Interviewer: The target is the ElaA protein, with this sequence: MPETATATQIAEATELVVKTFDQLRPAELYGILQLRSRAFVVEQECVFLDADGVDTLPETLHVFYPRPATAMSDTHGAEHGRDLSPWAYARLLPSDVPDGPAARPGARSISRVATHPDARGQGWGRRLLTDIVGAWSDSPLTLNAQSHLERLYGSFGFTPNGPRFDEDGLEHTPMERPAG

The starting minibinder has this sequence: MSPEEAMKYPHLMLEVIGILVDEEGDRMGQSPDVRKGVKIRRRAFRAIKENKDDPAEAKKELNELMDELYEELKKRGSLSPKVEEVFKKYRKIR

Predicted structure:
């Protein structure tokens, strides 16, 4: 019963949030960085500077599903503090900022796609990507997919647009989705 | 073993991992099986690079990595028919 009630509560509590860096509250920014560090640095063991300054560009968009305030819980891999991370997150770069081999004129690049451990297997990643491609349907989108996710992004209309490449010890496939 | 033959190993690993992503539902590639597969594949690229002048050692390490992936998936019950078909391809080159 608790798992079913928890999933229902998660679904009821969330609307997609879209914010620039200057619009983020400190707790939101910290939670975003917590989620990204867990997913990419800790779980994937990639050694790279995740907080790369691109987060701070005026037109960079931080797109996420916030978690309800459970503020007093020390859960899910946080060694000494609270877990402020959102249920799901992606970063959309400004359309005039190229991002790696996938870059195309006028396209926003999607990067840093991650889901909270408790949200995995419950549709949050697919919901996030569905909402992103829907909200930006009139714009071309790009991403540099980790190659093992190529078919996943293909299901959202992305197709490869160049040869695979290595970044931070992980193979990537550059991909694009045209404006619809 | 030629560089082209060595690269078959990471390609087979990628096939396995992609199938796992498809079959495990909406986990965005963040499941334990996918993470393990990705780590093993990274080790395969490193084995190829570090053994470029020792093809026998490269092949030994690559075979060991494929076998490790198989056993990890077996332990977790993640050897679907599609995954098993990829390992049949591996056994033809091991």
């Amino acid at each position: 019963m608790p798992e079913t009630a928890t999933a229902t509560q998660i679904a009821e509590a969330t609307e997609l949030v879209v914010k620039t860096f200057d619009q983020l509250r400190p707790a939101e920014l910290y939670g975003i960085l917590q989620l990204r560090s867990r997913a990419f640095v800790v779980e994937q063991e990639c050694v790279f500077l995740d907080a790369d300054g691109v987060d701070t560009l005026p037109e960079t968009l931080h797109v996420f599903y916030p978690r309800p305030a459970t503020a007093m819980s020390d859960t899910h891999g946080a060694e000494h503090g609270r877990d402020l991370s959102p249920w799901a997150y992606a970063r959309l770069l400004p359309s005039d900022v190229p991002d790696g081999p996938a870059a195309r004129p006028g396209a926003r690049s999607i990067s840093r796609v991650a889901t909270h451990p408790d949200a995995r297997g419950q549709g949050w990643g697919r919901r996030l990507l569905t909402d992103i491609v829907g909200a930006w349907s009139d714009s071309p989108l790009t991403l540099n997919a980790q190659s093992h996710l190529e078919r996943l992004y293909g299901s959202f209309g992305f197709t490869p647009n160049g040869p695979r490449f290595d970044e931070d010890g992980l193979e990537h496939t550059p991909m694009e989705r045209p404006a619809g | 073993m030629s560089p082209e033959e060595a690269m078959k190993y990471p390609h087979l690993m990628l096939e396995v991992i992609g199938i796992l992503v498809d079959e495990e539902g909406d986990r965005m590639g963040q499941s334990p099986d996918v993470r393990k597969g990705v780590k093993i594949r990274r080790r395969a690229f490193r084995a190829i690079k570090e053994n470029k002048d020792d093809p026998a050692e490269a092949k030994k390490e690559l075979n060991e990595l494929m076998d490790e992936l198989y056993e990890e998936l077996k332990k977790r019950g993640s050897l679907s028919p599609k995954v098993e078909e990829v390992f049949k391809k591996y056994r033809k080159i091991r």

Designer: All structures and binding effects here are computed, not measured, and may be mistaken.

Interviewer: What happens with tyrosine in place of the binder's Asp26?

Designer: Predicted binding is greatly reduced. Asp26 sits in a binder loop and hydrogen bonds to the target's backbone at Gly121 and from Gly123 through Arg126, where a loop enters a helix. Backbone NH groups at such sites generally welcome a small, negative side chain, so a bulky ring probably fits poorly. The mutant cannot be placed reliably on the target.

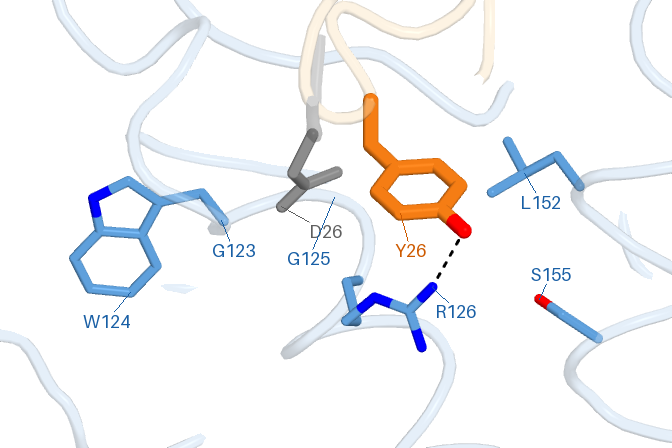
Tyrosine (orange) in place of the binder's Asp26 (gray), with target residues in blue, including Gly123 through Arg126. Each close-up shows one of several predicted models, with close polar atoms joined by dashes; only those that persist from model to model count as bonds in the text.

Interviewer: And glutamine in place of Asp26?

Designer: This mutant is predicted to bind worse than the start, and its bound position is also uncertain. Glutamine can form hydrogen bonds, but it is longer and uncharged, which suggests that polarity alone is not enough.

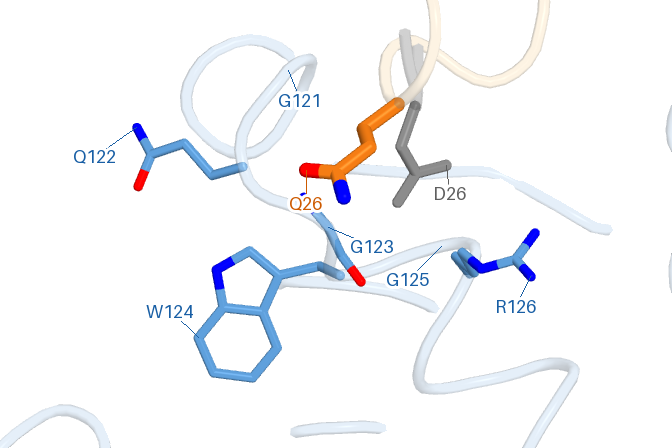
Glutamine in place of Asp26, with target residues Gly121 through Arg126.

Interviewer: What about threonine in place of Asp26?

Designer: Predicted affinity decreases sharply, again without a dependable model of the complex. Threonine is small, but branched and neutral. All three replacements remove the carboxylate, so its charge and shape probably matter. The starting design remains the current lead.

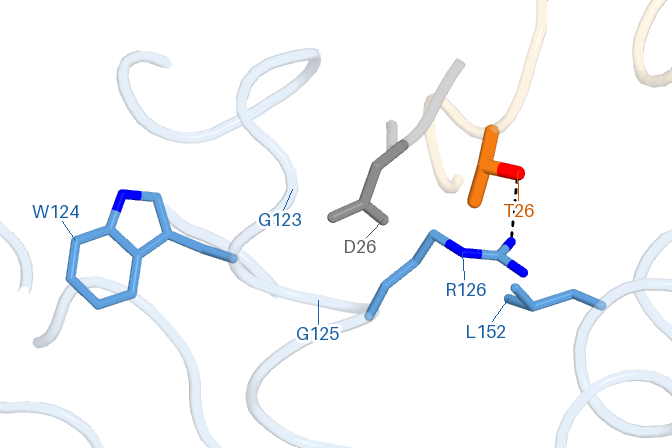
Threonine in place of Asp26, with the target's Gly123 through Arg126 and Leu152.

Interviewer: What does proline in place of the binder's Arg35 do?

Designer: The modelled interaction gets weaker. Arg35, in the second helix, forms a salt bridge with the target's Glu43 but lies near its positive Arg120. Proline restricts the backbone and has no polar side-chain group, either of which might hurt here. With no trustworthy placement of the mutant, the cause stays open.

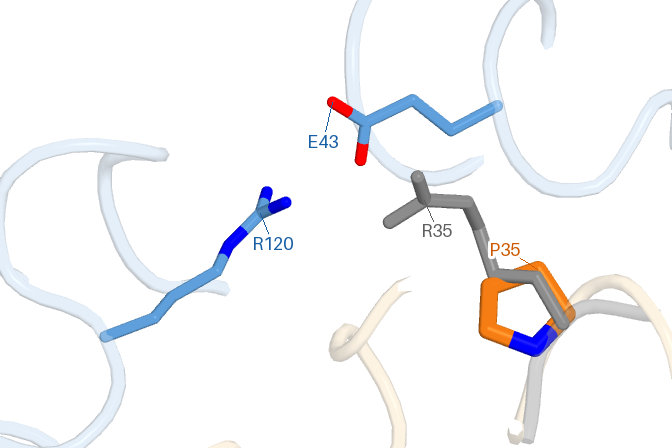
Proline in place of Arg35, with the target's Glu43 and Arg120.

Interviewer: And glutamine in place of Arg35?

Designer: Predicted binding is greatly improved. Gln35 gives up the salt bridge and rests against the target's Gln44. It also removes a positive charge near the target's Arg120, so it may relieve repulsion while remaining polar and comfortable in a helix. This mutant becomes the current lead.

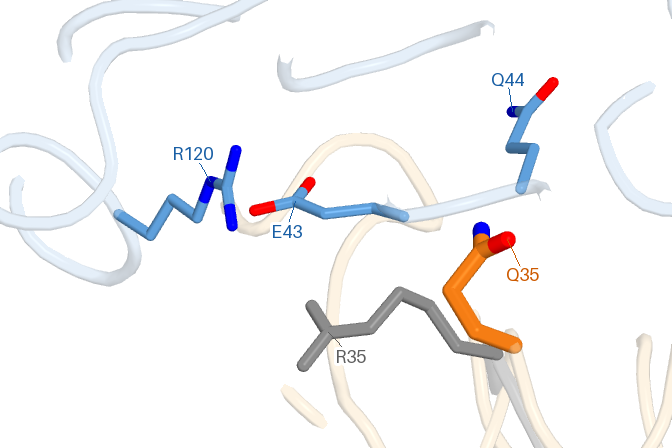
Glutamine in place of Arg35, with the target's Glu43, Gln44 and Arg120.

Interviewer: Along the same binder helix, how does alanine in place of Arg41 fare?

Designer: It is expected to be a stronger binder, and the mutation is kept. The salt bridge to the target's Glu171 disappears, and alanine only grazes its Leu170. Elsewhere, the binder's His11 gains a hydrogen bond to Glu171, and its Gln30 and Gln35 gain contacts with the target's Arg120 and Glu43, respectively. The binder's Leu14 leaves the target's Ser147 and His148. The benefit may come from this resettling of the interface.

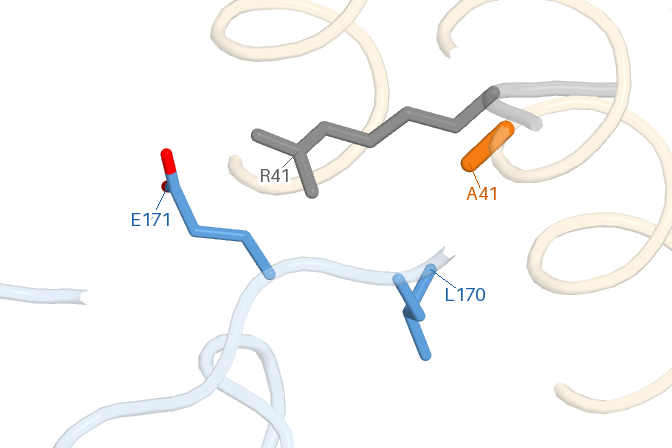
Alanine in place of Arg41, with the target's Leu170 and Glu171.

Interviewer: In the binder's first helix, what about tyrosine in place of Ile17?

Designer: That mutant is predicted to bind far worse than the current lead. Both side chains lie against the target's His148. Some contacts appear elsewhere, but the binder's Val38 loses touch with His148, and its Lys39 loses a hydrogen bond to the target's Glu43 backbone. The larger ring may crowd this spot, though the contacts do not explain so large a drop.

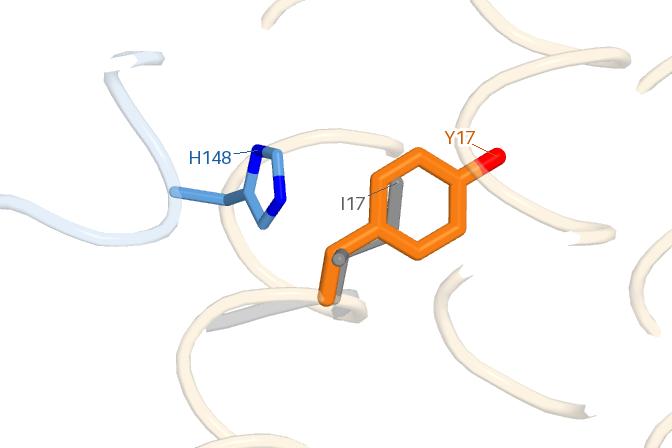
Tyrosine in place of Ile17, with the target's His148.

Interviewer: What follows from glutamate in place of Met28, in the binder's loop?

Designer: The modelled interaction gets much weaker. Methionine nestles against the target's Gly125, Leu129 and Leu152. Glutamate abandons both leucines and hydrogen bonds to the target's backbone at Gly121 and Gly123 through Gly125, while the binder's Asp26 loses its bonds to Gly121 and Gly123. It seems to sacrifice hydrophobic contact and compete for the aspartate's site.

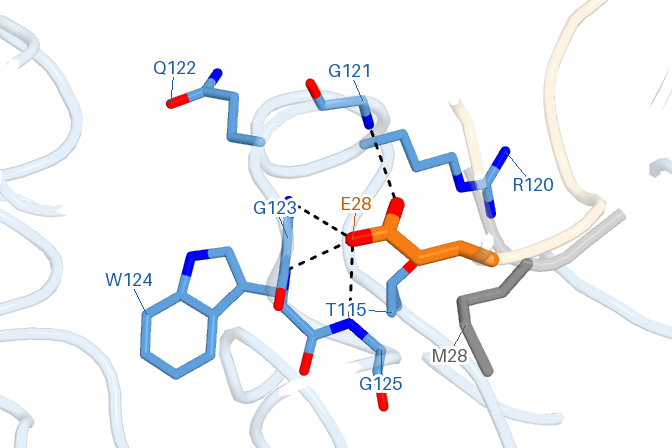
Glutamate in place of Met28, with the target's Thr115 and Arg120 through Gly125.

Interviewer: And proline in place of Lys39, in the binder's second helix?

Designer: Predicted affinity increases, so Pro39 joins the current lead. Lysine's salt bridge to the target's Glu45 and hydrogen bond to its Glu43 backbone are lost, but proline still touches Gln44 and Glu45. The binder's Gln35 gains hydrogen bonds to the target's Gln44 and Ala39 backbone, and its Gln30 gains one to the target's Val113 backbone, although its Val38 leaves the target's His148. Proline often disrupts helices, but here it may position its neighbors favorably.

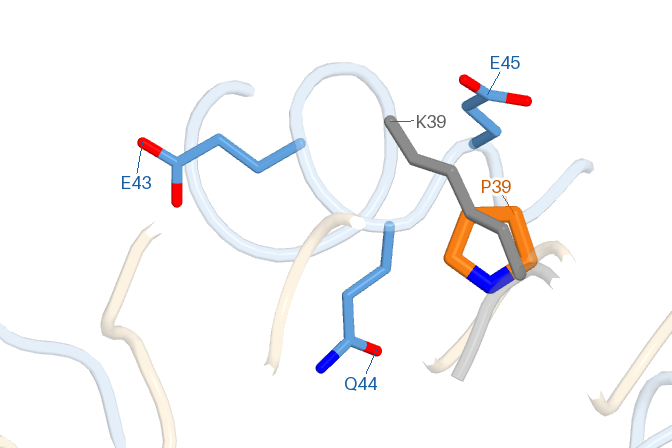
Proline in place of Lys39, with the target's Glu43, Gln44 and Glu45.

Interviewer: How about histidine in place of the binder's Arg27?

Designer: Predicted binding is essentially unchanged, and arginine stays. Both residues at this loop position lean on the target's Arg120 and Gly121. Histidine lacks arginine's hydrogen bond to the Arg120 backbone, which apparently contributes little overall.

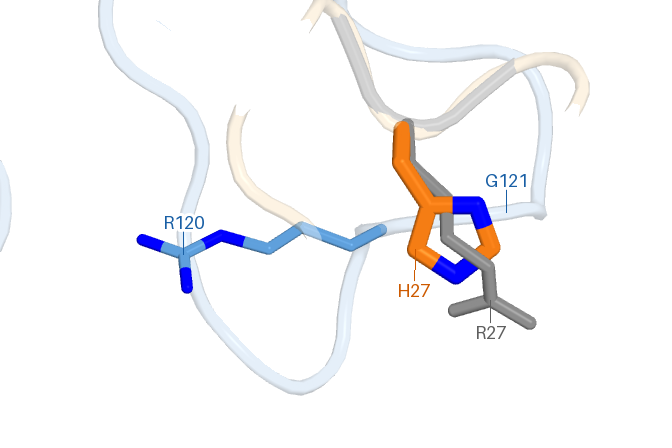
Histidine in place of Arg27, with the target's Arg120 and Gly121.

Interviewer: What does phenylalanine in place of Leu14 do in the binder's first helix?

Designer: It is expected to make a much weaker binder. Leucine touches the target's Glu171, and phenylalanine reaches Leu170 too. The binder's Arg42 gains a hydrogen bond, but its Gly18 loses one to the target's Arg151, and its Lys49 loses a salt bridge to the target's Asp166. The added bulk may shift the binder away from those partners.

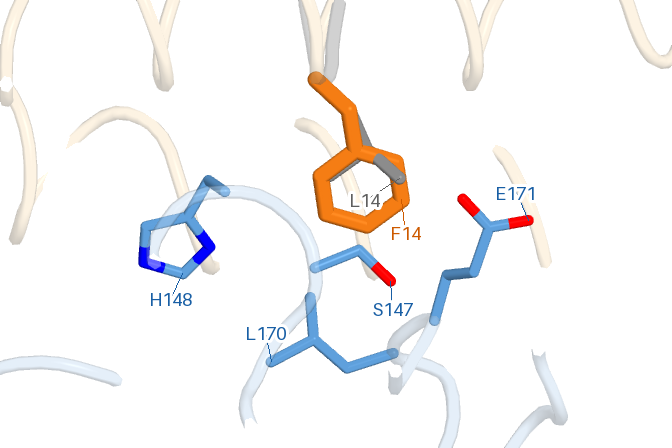
Phenylalanine in place of Leu14, with the target's Ser147, His148, Leu170 and Glu171.

Interviewer: What about valine in place of the binder's Gln35?

Designer: Predicted binding is reduced. Glutamine hydrogen bonds to the target's Glu43, Gln44 and Ala39 backbone, whereas valine merely rests on Glu43. The binder's Gly18 and Gln30 lose hydrogen bonds as well. Valine is also uncharged, so glutamine's reach and amide group probably count alongside its neutrality.

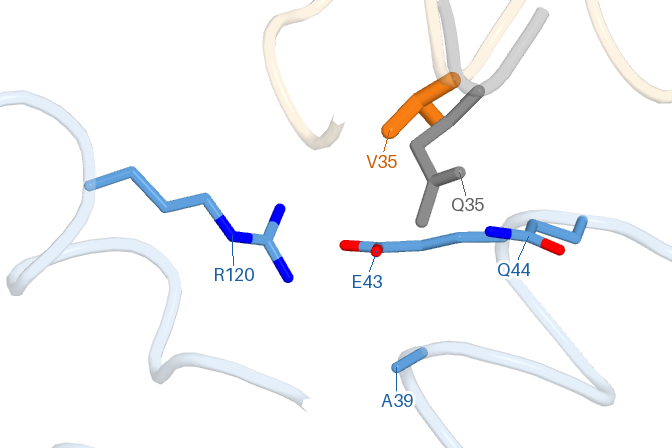
Valine in place of Gln35, with the target's Ala39, Glu43, Gln44 and Arg120.

Interviewer: And leucine in place of the binder's Ile17?

Designer: The modelled interaction gets stronger, making this mutant the current lead. Leucine meets the target's His148 just as isoleucine does, so the contacts do not explain the gain. Given the tyrosine result, the site may prefer a medium aliphatic side chain, with leucine's shape better suited to the helix.

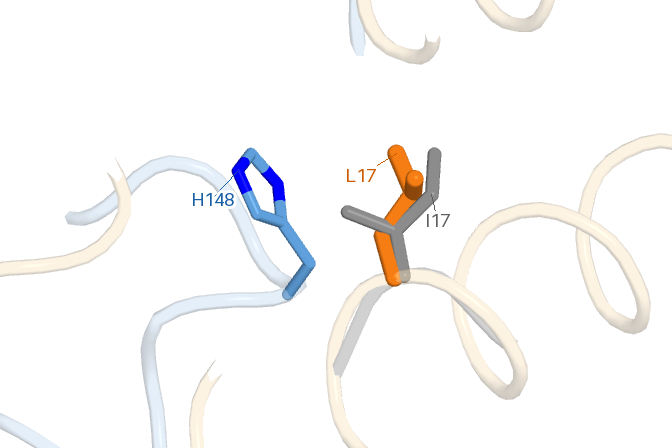
Leucine in place of Ile17, with the target's His148.

Interviewer: In that same helix, what about leucine in place of Ile19?

Designer: Predicted affinity stays about level, and Ile19 is retained. Either residue only brushes the target's Arg151, so exchanging such similar side chains probably matters little to the interface.

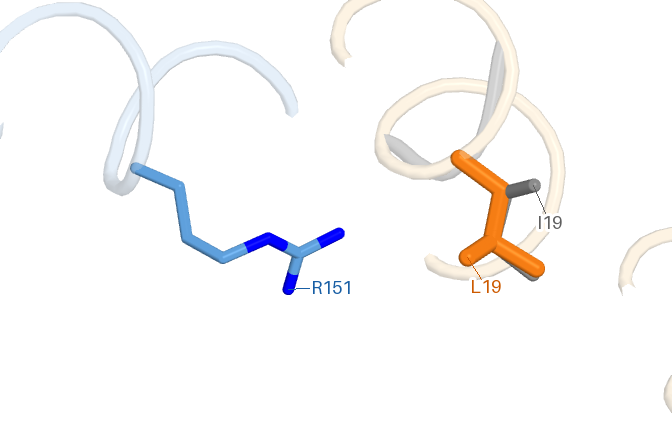
Leucine in place of Ile19, with the target's Arg151.

Interviewer: How does leucine in place of the binder's Met28 fare?

Designer: It is predicted to bind about as well, so the current lead keeps methionine. Leucine preserves contact with the target's Thr115, Gly125 and Leu152, though not Leu129. Set beside the glutamate mutant, this suggests that hydrophobic character matters more than exact shape.

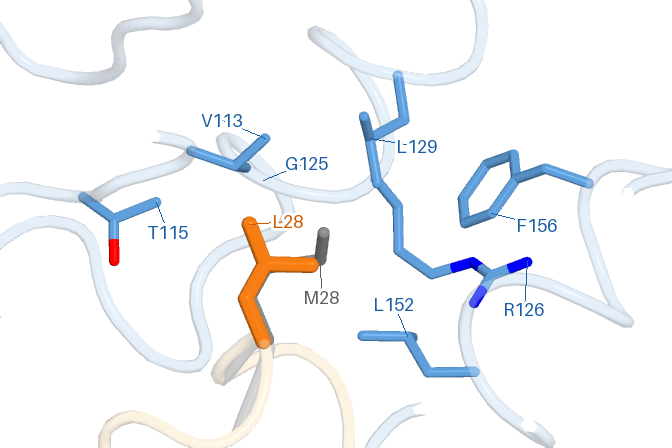
Leucine in place of Met28, with target residues including Thr115, Gly125, Leu129 and Leu152.

Interviewer: And histidine in place of Arg27, now that the binder carries Leu17?

Designer: Predicted binding is again about unchanged. Both residues contact the target's Arg120 and Gly121, this time with no hydrogen bond to lose. Arginine stays, though its charge seems dispensable.

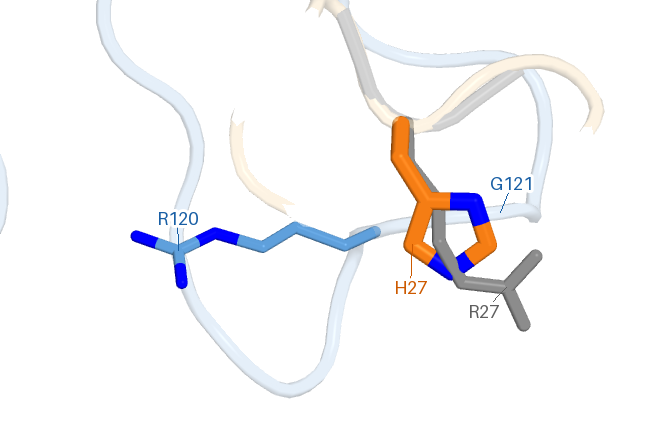
Histidine in place of Arg27, shown with target residues Arg120 and Gly121.

Interviewer: Which design comes out best overall?

Designer: The one combining Leu17, Gln35, Pro39 and Ala41. It is predicted to bind far better than the start, and its interface is modelled with confidence. Its sequence is: MSPEEAMKYPHLMLEVLGILVDEEGDRMGQSPDVQKGVPIARRAFRAIKENKDDPAEAKKELNELMDELYEELKKRGSLSPKVEEVFKKYRKIR

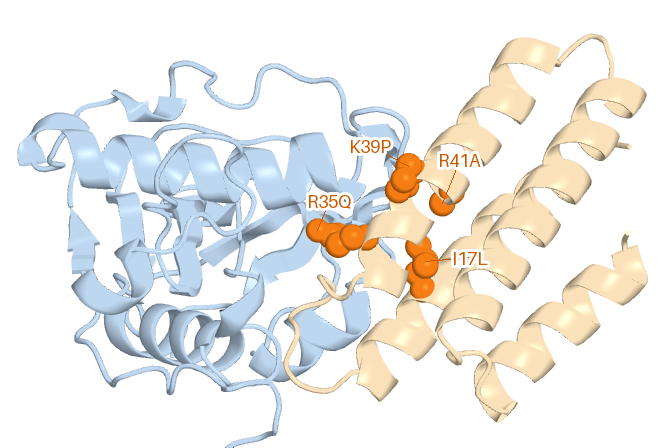
The whole final complex, with the target pale blue, the binder pale orange and side chains that differ from the start as orange spheres.

Interviewer: What does this target want from a binder?

Designer: In the binder's loop, the predictions favor aspartate at 26, beside the target's Gly121 and Gly123, and methionine or leucine at 28, against its Leu152. Position 27 accepts arginine or histidine. In the helices, they favor leucine at 17 against the target's His148, a neutral, hydrogen-bonding glutamine at 35 near its Glu43 and Gln44, proline at 39 and a small alanine at 41. The binder's Asp22, Gln30 and Arg42 also supply polar contacts, though no mutant tests them.

The predictions argue against replacing Asp26, putting aromatic rings at 14 or 17, placing a negative charge at 28, or using proline or valine at 35. They also caution against keeping a residue just for its salt bridge, since the binder's Arg35, Lys39 and Arg41 each form one, yet each has a replacement that improves predicted binding.